The binder covered a patch on a thioredoxin-like fold domain-containing protein from Eggerthellales, where exposed loops ran beside short stretches of helix. Prolines and small nonpolar side chains lay among polar groups, with positive charges along one edge.

Target sequence: MGLFGKVFGKEEKKSCCEMEIVEVPEGEQASTTCDCGGACDASGEDLVTLTVLGPGCKRCHQLNDNAQEAAKKANGKVSVDYVTDPAAIANAGIMSTPALLVNGKVVSQGKVLSSDEIASLI

Starting binder, a 70-residue minibinder: SDELARKLIRLLRHNARDFKNNLDDYPEEAYIKAAESARKVAKEVSDSSLRRELEELVKEFEELIEKKRN

A model of the two together, with the target as the first chain:
Amino acid sequence: MGLFGKVFGKEEKKSCCEMEIVEVPEGEQASTTCDCGGACDASGEDLVTLTVLGPGCKRCHQLNDNAQEAAKKANGKVSVDYVTDPAAIANAGIMSTPALLVNGKVVSQGKVLSSDEIASLI
Amino acid sequence: SDELARKLIRLLRHNARDFKNNLDDYPEEAYIKAAESARKVAKEVSDSSLRRELEELVKEFEELIEKKRN
């Protein structure tokens, strides 16, 4: 039982060598069939995930907007997530919102970083 | 789960202060989610002191919801 003890299906490992159609079941679709070909390759290694955590205040939205702007300025691939669930925010160890994570690491709590400041952290 | 409850209490106390001081900055959904999360975790904790703190926070957020609606 690794982390959750929660296991989906048999093919949990995401190997870029597996070109299975399984990842494109009819329900999920419309997405690209060869996503693995790009995602598990070198292109995935420069992916930066920005996570904005906060209950949805104006400052939280501003931080999210600034993160989106920083992502657009970045030359690499940057994904921006916005987490509003209080239990998830607490579980991440956040005590003051809004907060910003870069690849899961807390870089700021309780303030609104500008898009330039966020871009510097990427 | 008692550790999560402690973390949630600290976060929600901070949120309650911010919500009270900045009613216009927060959507009603934020207050509702805060109360709901506190209520859920209160059912799951084993420590009665933590449960009591969470229940007090639920009441605080419910009062803030009423203030926001007014």

At the start, the binder's first helix laid Leu4, Lys7, Leu8 and Leu11 over the target surface from Pro86 to Met95. A binder loop met target Gly56, Cys57 and Lys58, and the second helix rested against target Pro55, Thr84 and Pro86. All structures and outcomes described here were computed, and none was checked by experiment. Each mutant was made from the running best and compared with it.

## Mutant 1

Phenylalanine in place of Leu8, tryptophan in place of Phe19 and glutamate in place of Ala30 were predicted to be strongly deleterious. No reliable complex emerged. Leu8 had touched target Pro86 and Ala90, and the other two target Pro55, so larger side chains may have crowded both prolines.

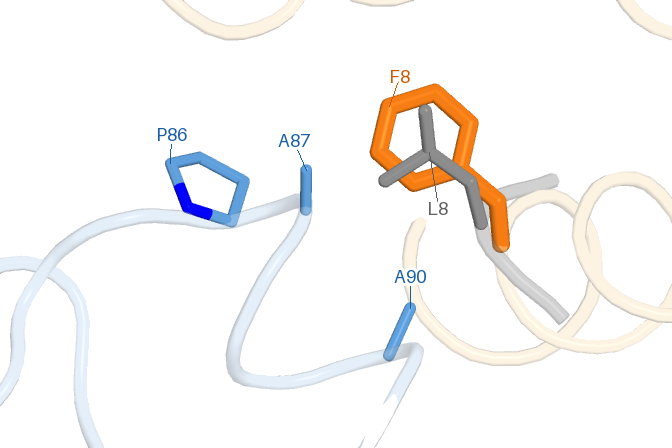
Phenylalanine (orange) in place of Leu8 (gray), with target Pro86, Ala87 and Ala90 (blue). Dashes in these pictures mark polar contacts in a single prediction; the text goes by what most predictions agree on, which may be fewer bonds.

## Mutant 2

Tyrosine in place of His14, phenylalanine in place of Leu23, methionine in place of Tyr31 and arginine in place of Lys33 were predicted to be beneficial, and this became the running best. Tyr14 kept histidine's contact with target Ser96 and added a hydrogen bond to the backbone of target Thr97. Arg33 traded lysine's hydrogen bond to target Thr84 for one to the target's Pro55 backbone. Both longer side chains thus reached main-chain groups, a plausible source of the gain, while positions 23 and 31 made no lasting contact. Elsewhere, binder Tyr26 gained a hydrogen bond to target Arg59, and binder Asp25 lost its salt bridge to target Lys58.

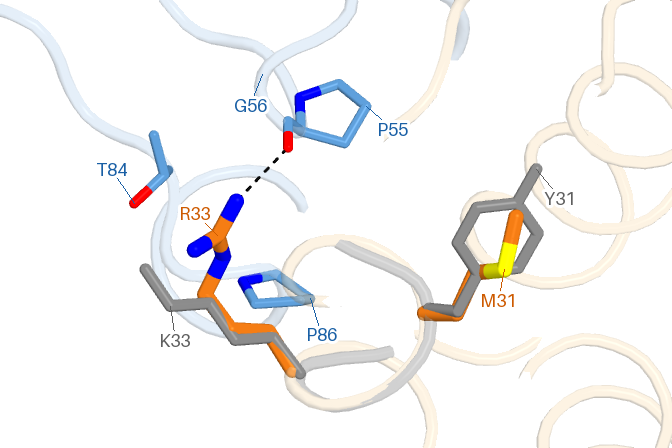
Arginine in place of Lys33 and methionine in place of Tyr31, with target Pro55, Thr84 and Pro86.

## Mutant 3

With tyrosine in place of Arg10, valine in place of Leu11, serine in place of Asn15 and asparagine in place of Asp25, the design was predicted to bind far more weakly. Its placement was uncertain. Leu11 had spanned target Pro86, Ile89, Ala90 and Met95, a nonpolar patch that the shorter valine perhaps could not fill.

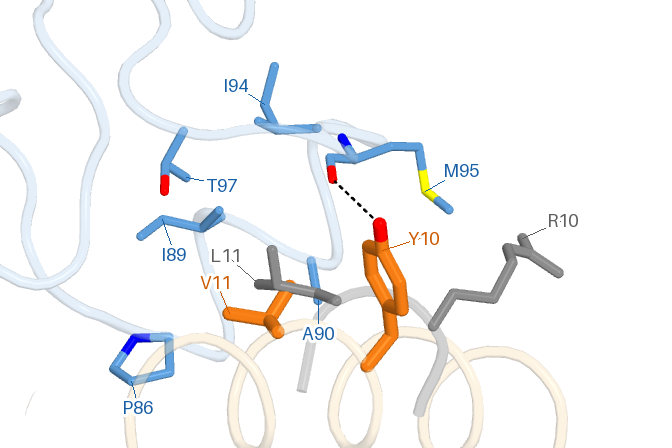
Valine in place of Leu11 and tyrosine in place of Arg10, with target Pro86, Ile89 and Met95.

## Mutant 4

Methionine in place of both Leu8 and Tyr14, with leucine in place of Asp18, was predicted to be highly deleterious. No dependable pose was found. The new side chains could replace neither Tyr14's hydrogen bond to target Thr97 nor Asp18's salt bridge to target Arg59.

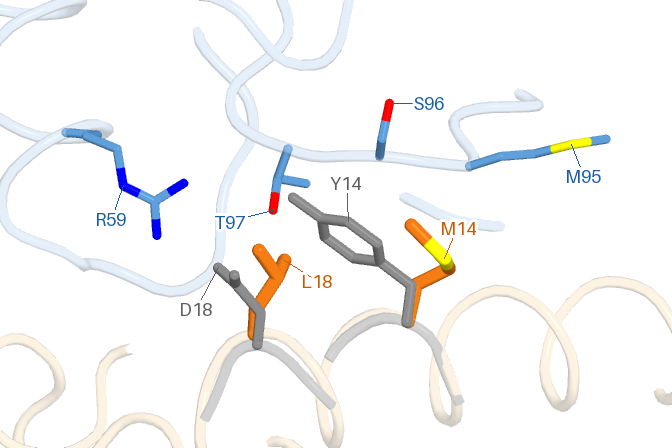
Methionine in place of Tyr14 and leucine in place of Asp18, overlaid on the earlier pose, with target Arg59 and Thr97.

## Mutant 5

Much weaker binding was predicted for methionine in place of Lys7, tyrosine in place of Leu11, histidine in place of Asn15 and isoleucine in place of Ser37. His15 formed a hydrogen bond to target Thr97 and Ile37 reached target Ala87, but Tyr11 lacked leucine's contact with target Met95, and binder Tyr14 lost its hydrogen bond. The bulky ring may have shifted the first helix.

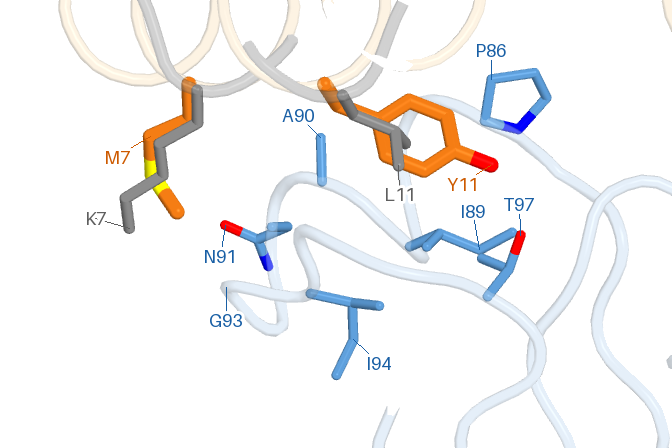
Tyrosine in place of Leu11 and methionine in place of Lys7, with target Ile89, Ala90 and Asn91.

## Mutant 6

This mutant carried phenylalanine in place of Leu11, alanine in place of Tyr14, asparagine in place of Asp24 and proline in place of Asp25, and was predicted to bind far more weakly. Phe11 also missed target Met95, and Ala14 no longer reached the target. Proline, which has no amide hydrogen, did not keep Asp25's backbone hydrogen bond with target Lys58. Binder Asp18 and Tyr26 lost their polar links to target Arg59.

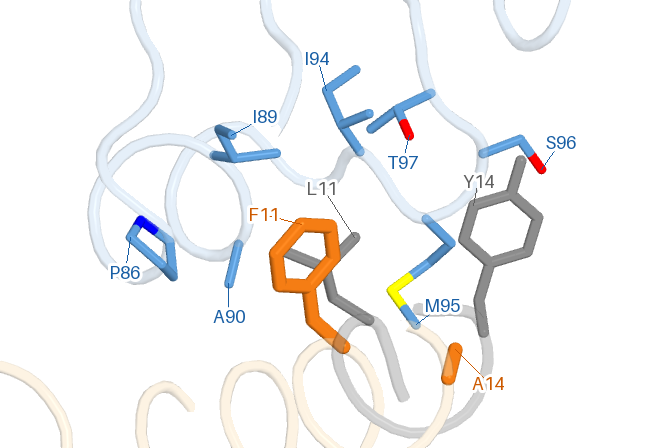
Phenylalanine in place of Leu11 and alanine in place of Tyr14, with target Ile89, Met95 and Thr97.

## Mutant 7

Histidine in place of Asn15, methionine in place of Lys40 and glutamine in place of Asn70 were predicted to tighten binding, and all were carried forward. Asn15 had only grazed target Pro55 and Thr97, whereas the histidine ring lay against the proline and hydrogen-bonded to the threonine. Positions 40 and 70 had no stable contact, making His15 the likeliest contributor. In mutant 5, the accompanying mutations had presumably outweighed it.

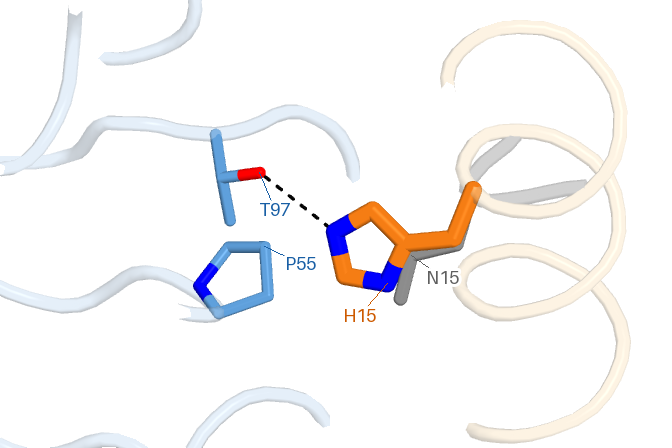
Histidine in place of Asn15, with target Pro55 and Thr97.

## Mutant 8

Tryptophan in place of Leu11, serine in place of Tyr14 and glutamine in place of Asn22 were predicted to be very deleterious. Trp11 kept leucine's partners, added target Pro55 and hydrogen-bonded to the backbone of target Ile94. However, Ser14 gave up target Ser96 and Thr97, and binder His15 left target Pro55. Extra contact at one position apparently did not offset losses nearby.

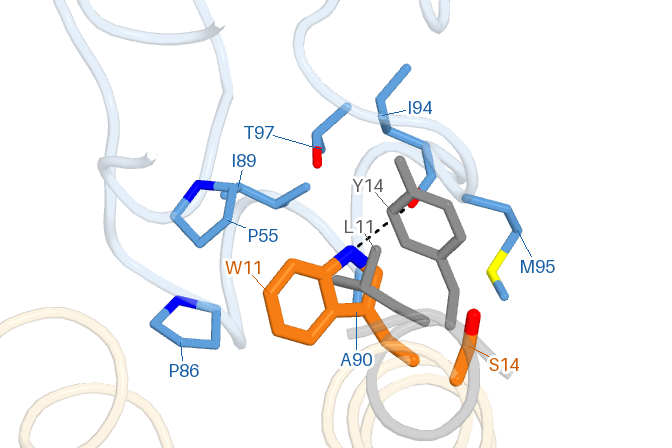
Tryptophan in place of Leu11 and serine in place of Tyr14, with target Pro55, Ile94 and Thr97.

## Mutant 9

Isoleucine in place of both Phe19 and Tyr26 was predicted to weaken binding greatly. Both rings had lain against target Pro55, and neither branched replacement did. Tyr26's hydrogen bond to target Arg59 vanished, as did His15's to target Thr97. Flat aromatic faces stack well on proline, which may explain part of the loss.

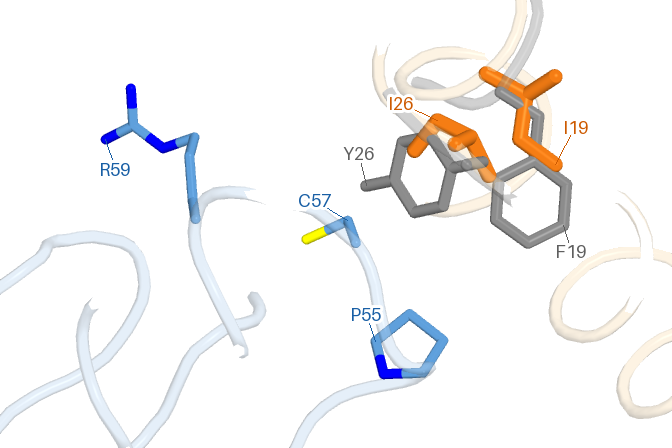
Isoleucine in place of Tyr26 and Phe19, with target Pro55, Cys57 and Arg59.

## Mutant 10

Phenylalanine in place of both Lys7 and Leu11, asparagine in place of Tyr14 and aspartate in place of Phe19 were predicted to be severely deleterious. The binder had no trustworthy position. Losing the Tyr14 ring and putting a charge beside nonpolar target Pro55 were both plausible causes.

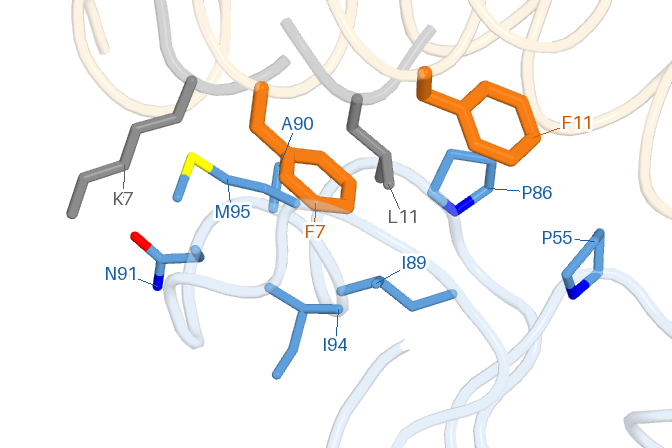
Phenylalanine in place of Leu11 and Lys7, overlaid on the earlier pose, with target Ile89, Ala90 and Met95.

## Mutant 11

With valine in place of Phe19, glutamate in place of Ala30 and tryptophan in place of Arg33, predicted binding fell sharply. The complex could not be modelled with confidence. All the original residues had met target Pro55, and, as in mutant 1, glutamate may have been too large and polar for alanine's space.

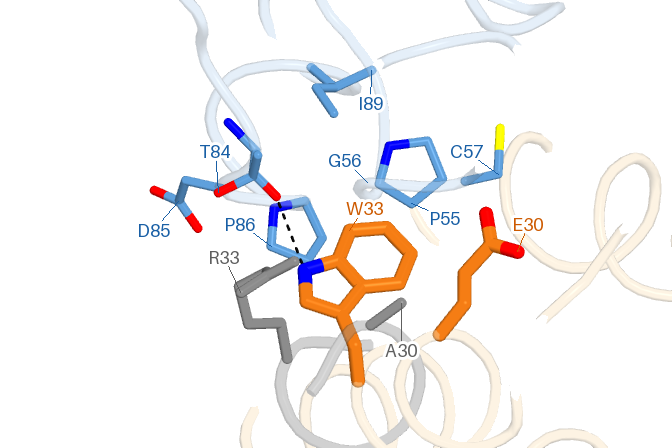
Tryptophan in place of Arg33 and glutamate in place of Ala30, with target Pro55, Thr84 and Pro86.

## Mutant 12

Asparagine in place of Leu4, isoleucine in place of Leu12 and glycine in place of Asp18 were predicted to be strongly deleterious. No convincing pose remained. Leu4 had packed against target Asn91, and glycine removed the charge that paired with target Arg59 while possibly loosening the helix.

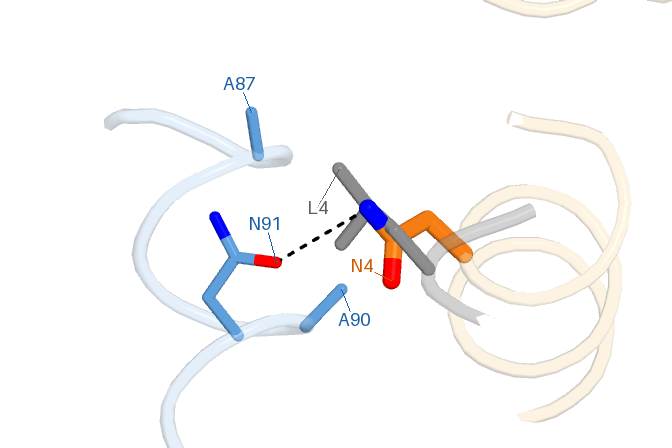
Asparagine in place of Leu4, with target Ala87, Ala90 and Asn91.

## Mutant 13

Histidine in place of Tyr14, glutamate in place of Asp24, phenylalanine in place of Tyr26 and lysine in place of Arg33 gave a mutant predicted to bind much more weakly. Though chemically conservative, the mutations cost hydrogen bonds to target Arg59 and to the backbones of target Thr97 and Pro55. Lys33 returned to target Thr84, while binder His15 and Asp25 lost their hydrogen bonds too.

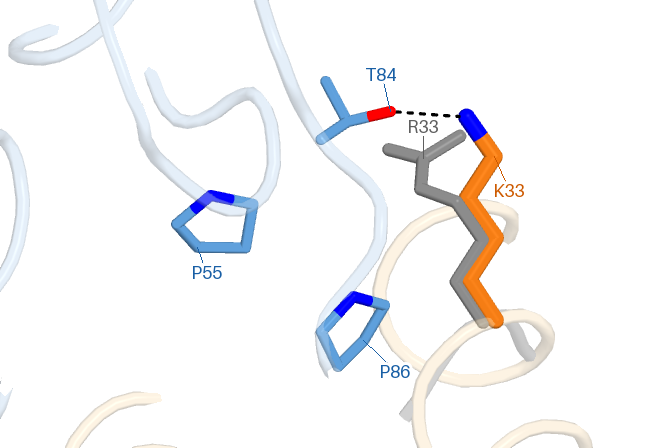
Lysine in place of Arg33, with target Pro55, Thr84 and Pro86.

## Mutant 14

Isoleucine in place of Leu4, tryptophan in place of Tyr14 and phenylalanine in place of Tyr26 were predicted to be highly deleterious. Ile4 only brushed target Asn91. Both new rings still packed, but the hydrogen bonds to target Thr97 and Arg59 were gone, suggesting that the tyrosine hydroxyls mattered.

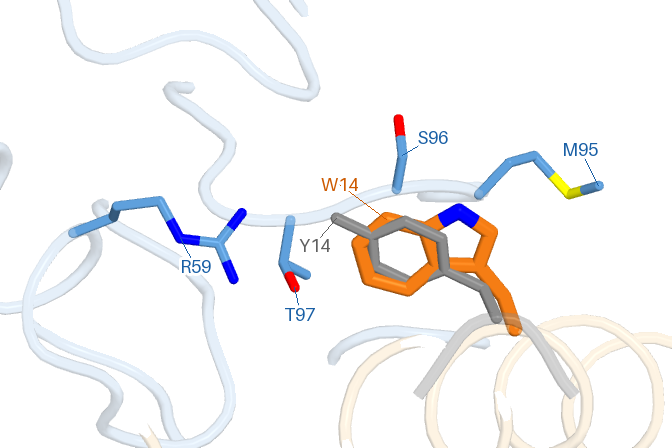
Tryptophan in place of Tyr14, with target Ser96 and Thr97.

## Mutant 15

Threonine in place of Leu4, phenylalanine in place of Tyr26 and asparagine in place of Arg33 were predicted to be deleterious. Thr4 scarcely met target Asn91, Phe26 could not hydrogen-bond to target Arg59, and Asn33 retained only target Pro86. Binder His15 again lost its hydrogen bond. The drop was milder than in mutants 13 and 14, perhaps because Tyr14 remained.

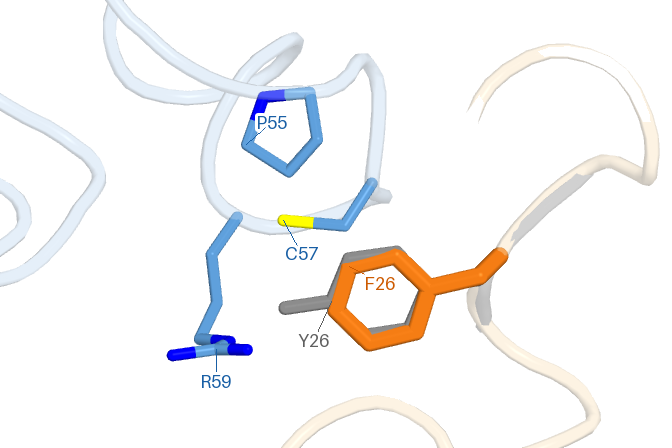
Phenylalanine in place of Tyr26, with target Pro55, Cys57 and Arg59.

## Mutant 16

A large loss of affinity was predicted for arginine in place of Lys7, phenylalanine in place of Leu8, glutamate in place of His15 and leucine in place of Ser37. Arg7 left target Ala90, Phe8 shifted from target Pro86 to Asn91, and Glu15 lacked the hydrogen bond to target Thr97. Leu37 reached target Ala87, but binder Leu4 and Leu11 each lost contact with a partner, suggesting a displaced first helix.

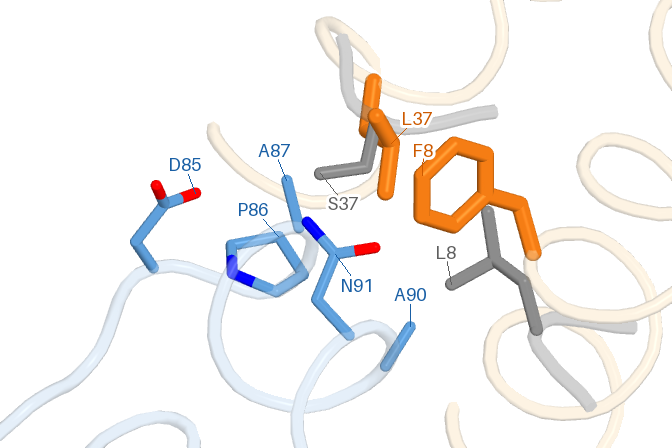
Phenylalanine in place of Leu8 and leucine in place of Ser37, with target Pro86, Ala87 and Asn91.

## Mutant 17

Arginine in place of Lys7, histidine in place of Tyr14, lysine in place of Arg33 and asparagine in place of Gln70 were predicted to weaken binding severely. As in mutant 13, the hydrogen bonds to target Thr97 and Pro55 disappeared. Here Tyr26 was unchanged, which supported a role for Tyr14 and Arg33 without separating them.

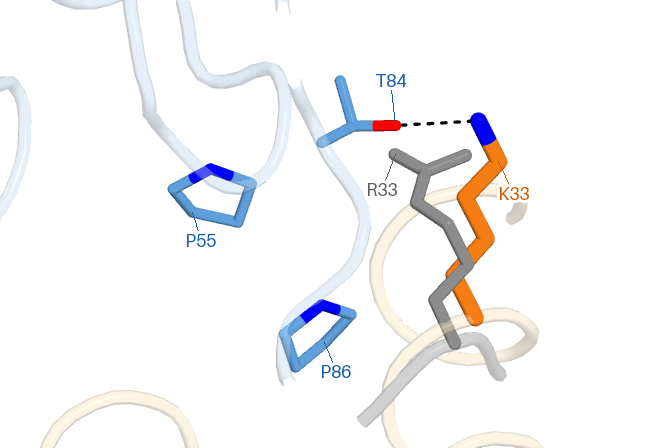
Lysine in place of Arg33, with target Pro55, Thr84 and Pro86.

## Mutant 18

Threonine in place of Ser37 and serine in place of Asp47 were predicted to be beneficial, and both were kept. Thr37 held serine's contact with target Pro86 and extended to target Ala87, plausibly through its added methyl group. Position 47 made no lasting contact, though an indirect effect remained possible. Isoleucine and leucine at 37 had also reached target Ala87, but alongside disruptive changes elsewhere.

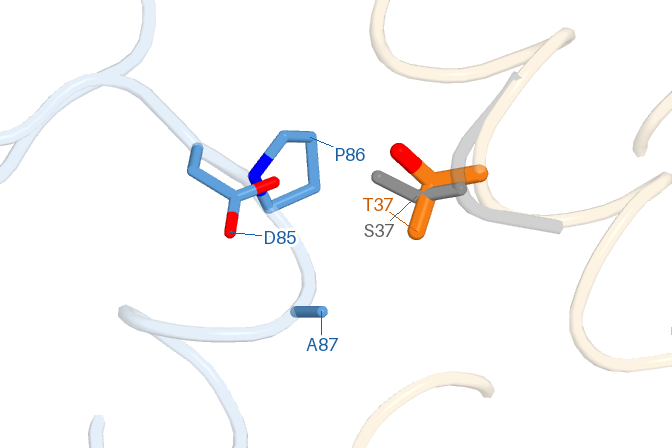
Threonine in place of Ser37, with target Asp85, Pro86 and Ala87.

## What the predictions favored

Mutant 18, combining its mutations with those of mutants 2 and 7, was the best overall. It had a confidently modelled interface and was predicted to bind far more tightly than the starting design.

Final binder: SDELARKLIRLLRYHARDFKNNFDDYPEEAMIRAAETARMVAKEVSSSSLRRELEELVKEFEELIEKKRQ

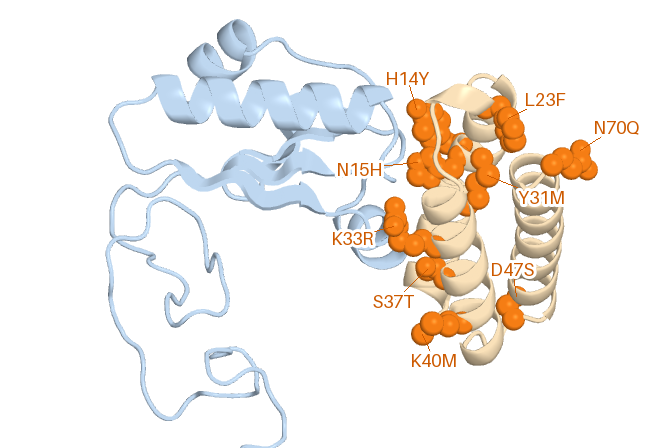
The final complex, with the target pale blue, the binder pale orange and side chains that differ from the start as orange spheres.

Because mutations came in groups, each preference was an inference. Over the target's Pro86 to Met95 surface, the predictions favored leucines at binder positions 4, 8 and 11, with Lys7 alongside and threonine at 37. Around target Pro55 they favored the rings of His15 and Tyr26 and a small Ala30. Phe19 was never replaced with benefit, although it had no firm contact in the final model.

The favored polar contacts joined Tyr14 and His15 to target Thr97, Arg33 to the target's Pro55 backbone, Asp18 and Tyr26 to target Arg59, and the Asp25 backbone to that of target Lys58. The predictions argued against aromatic bulk at 8 or 11, acidic residues beside target Pro55, and lookalike substitutions that kept the packing but surrendered a hydrogen bond.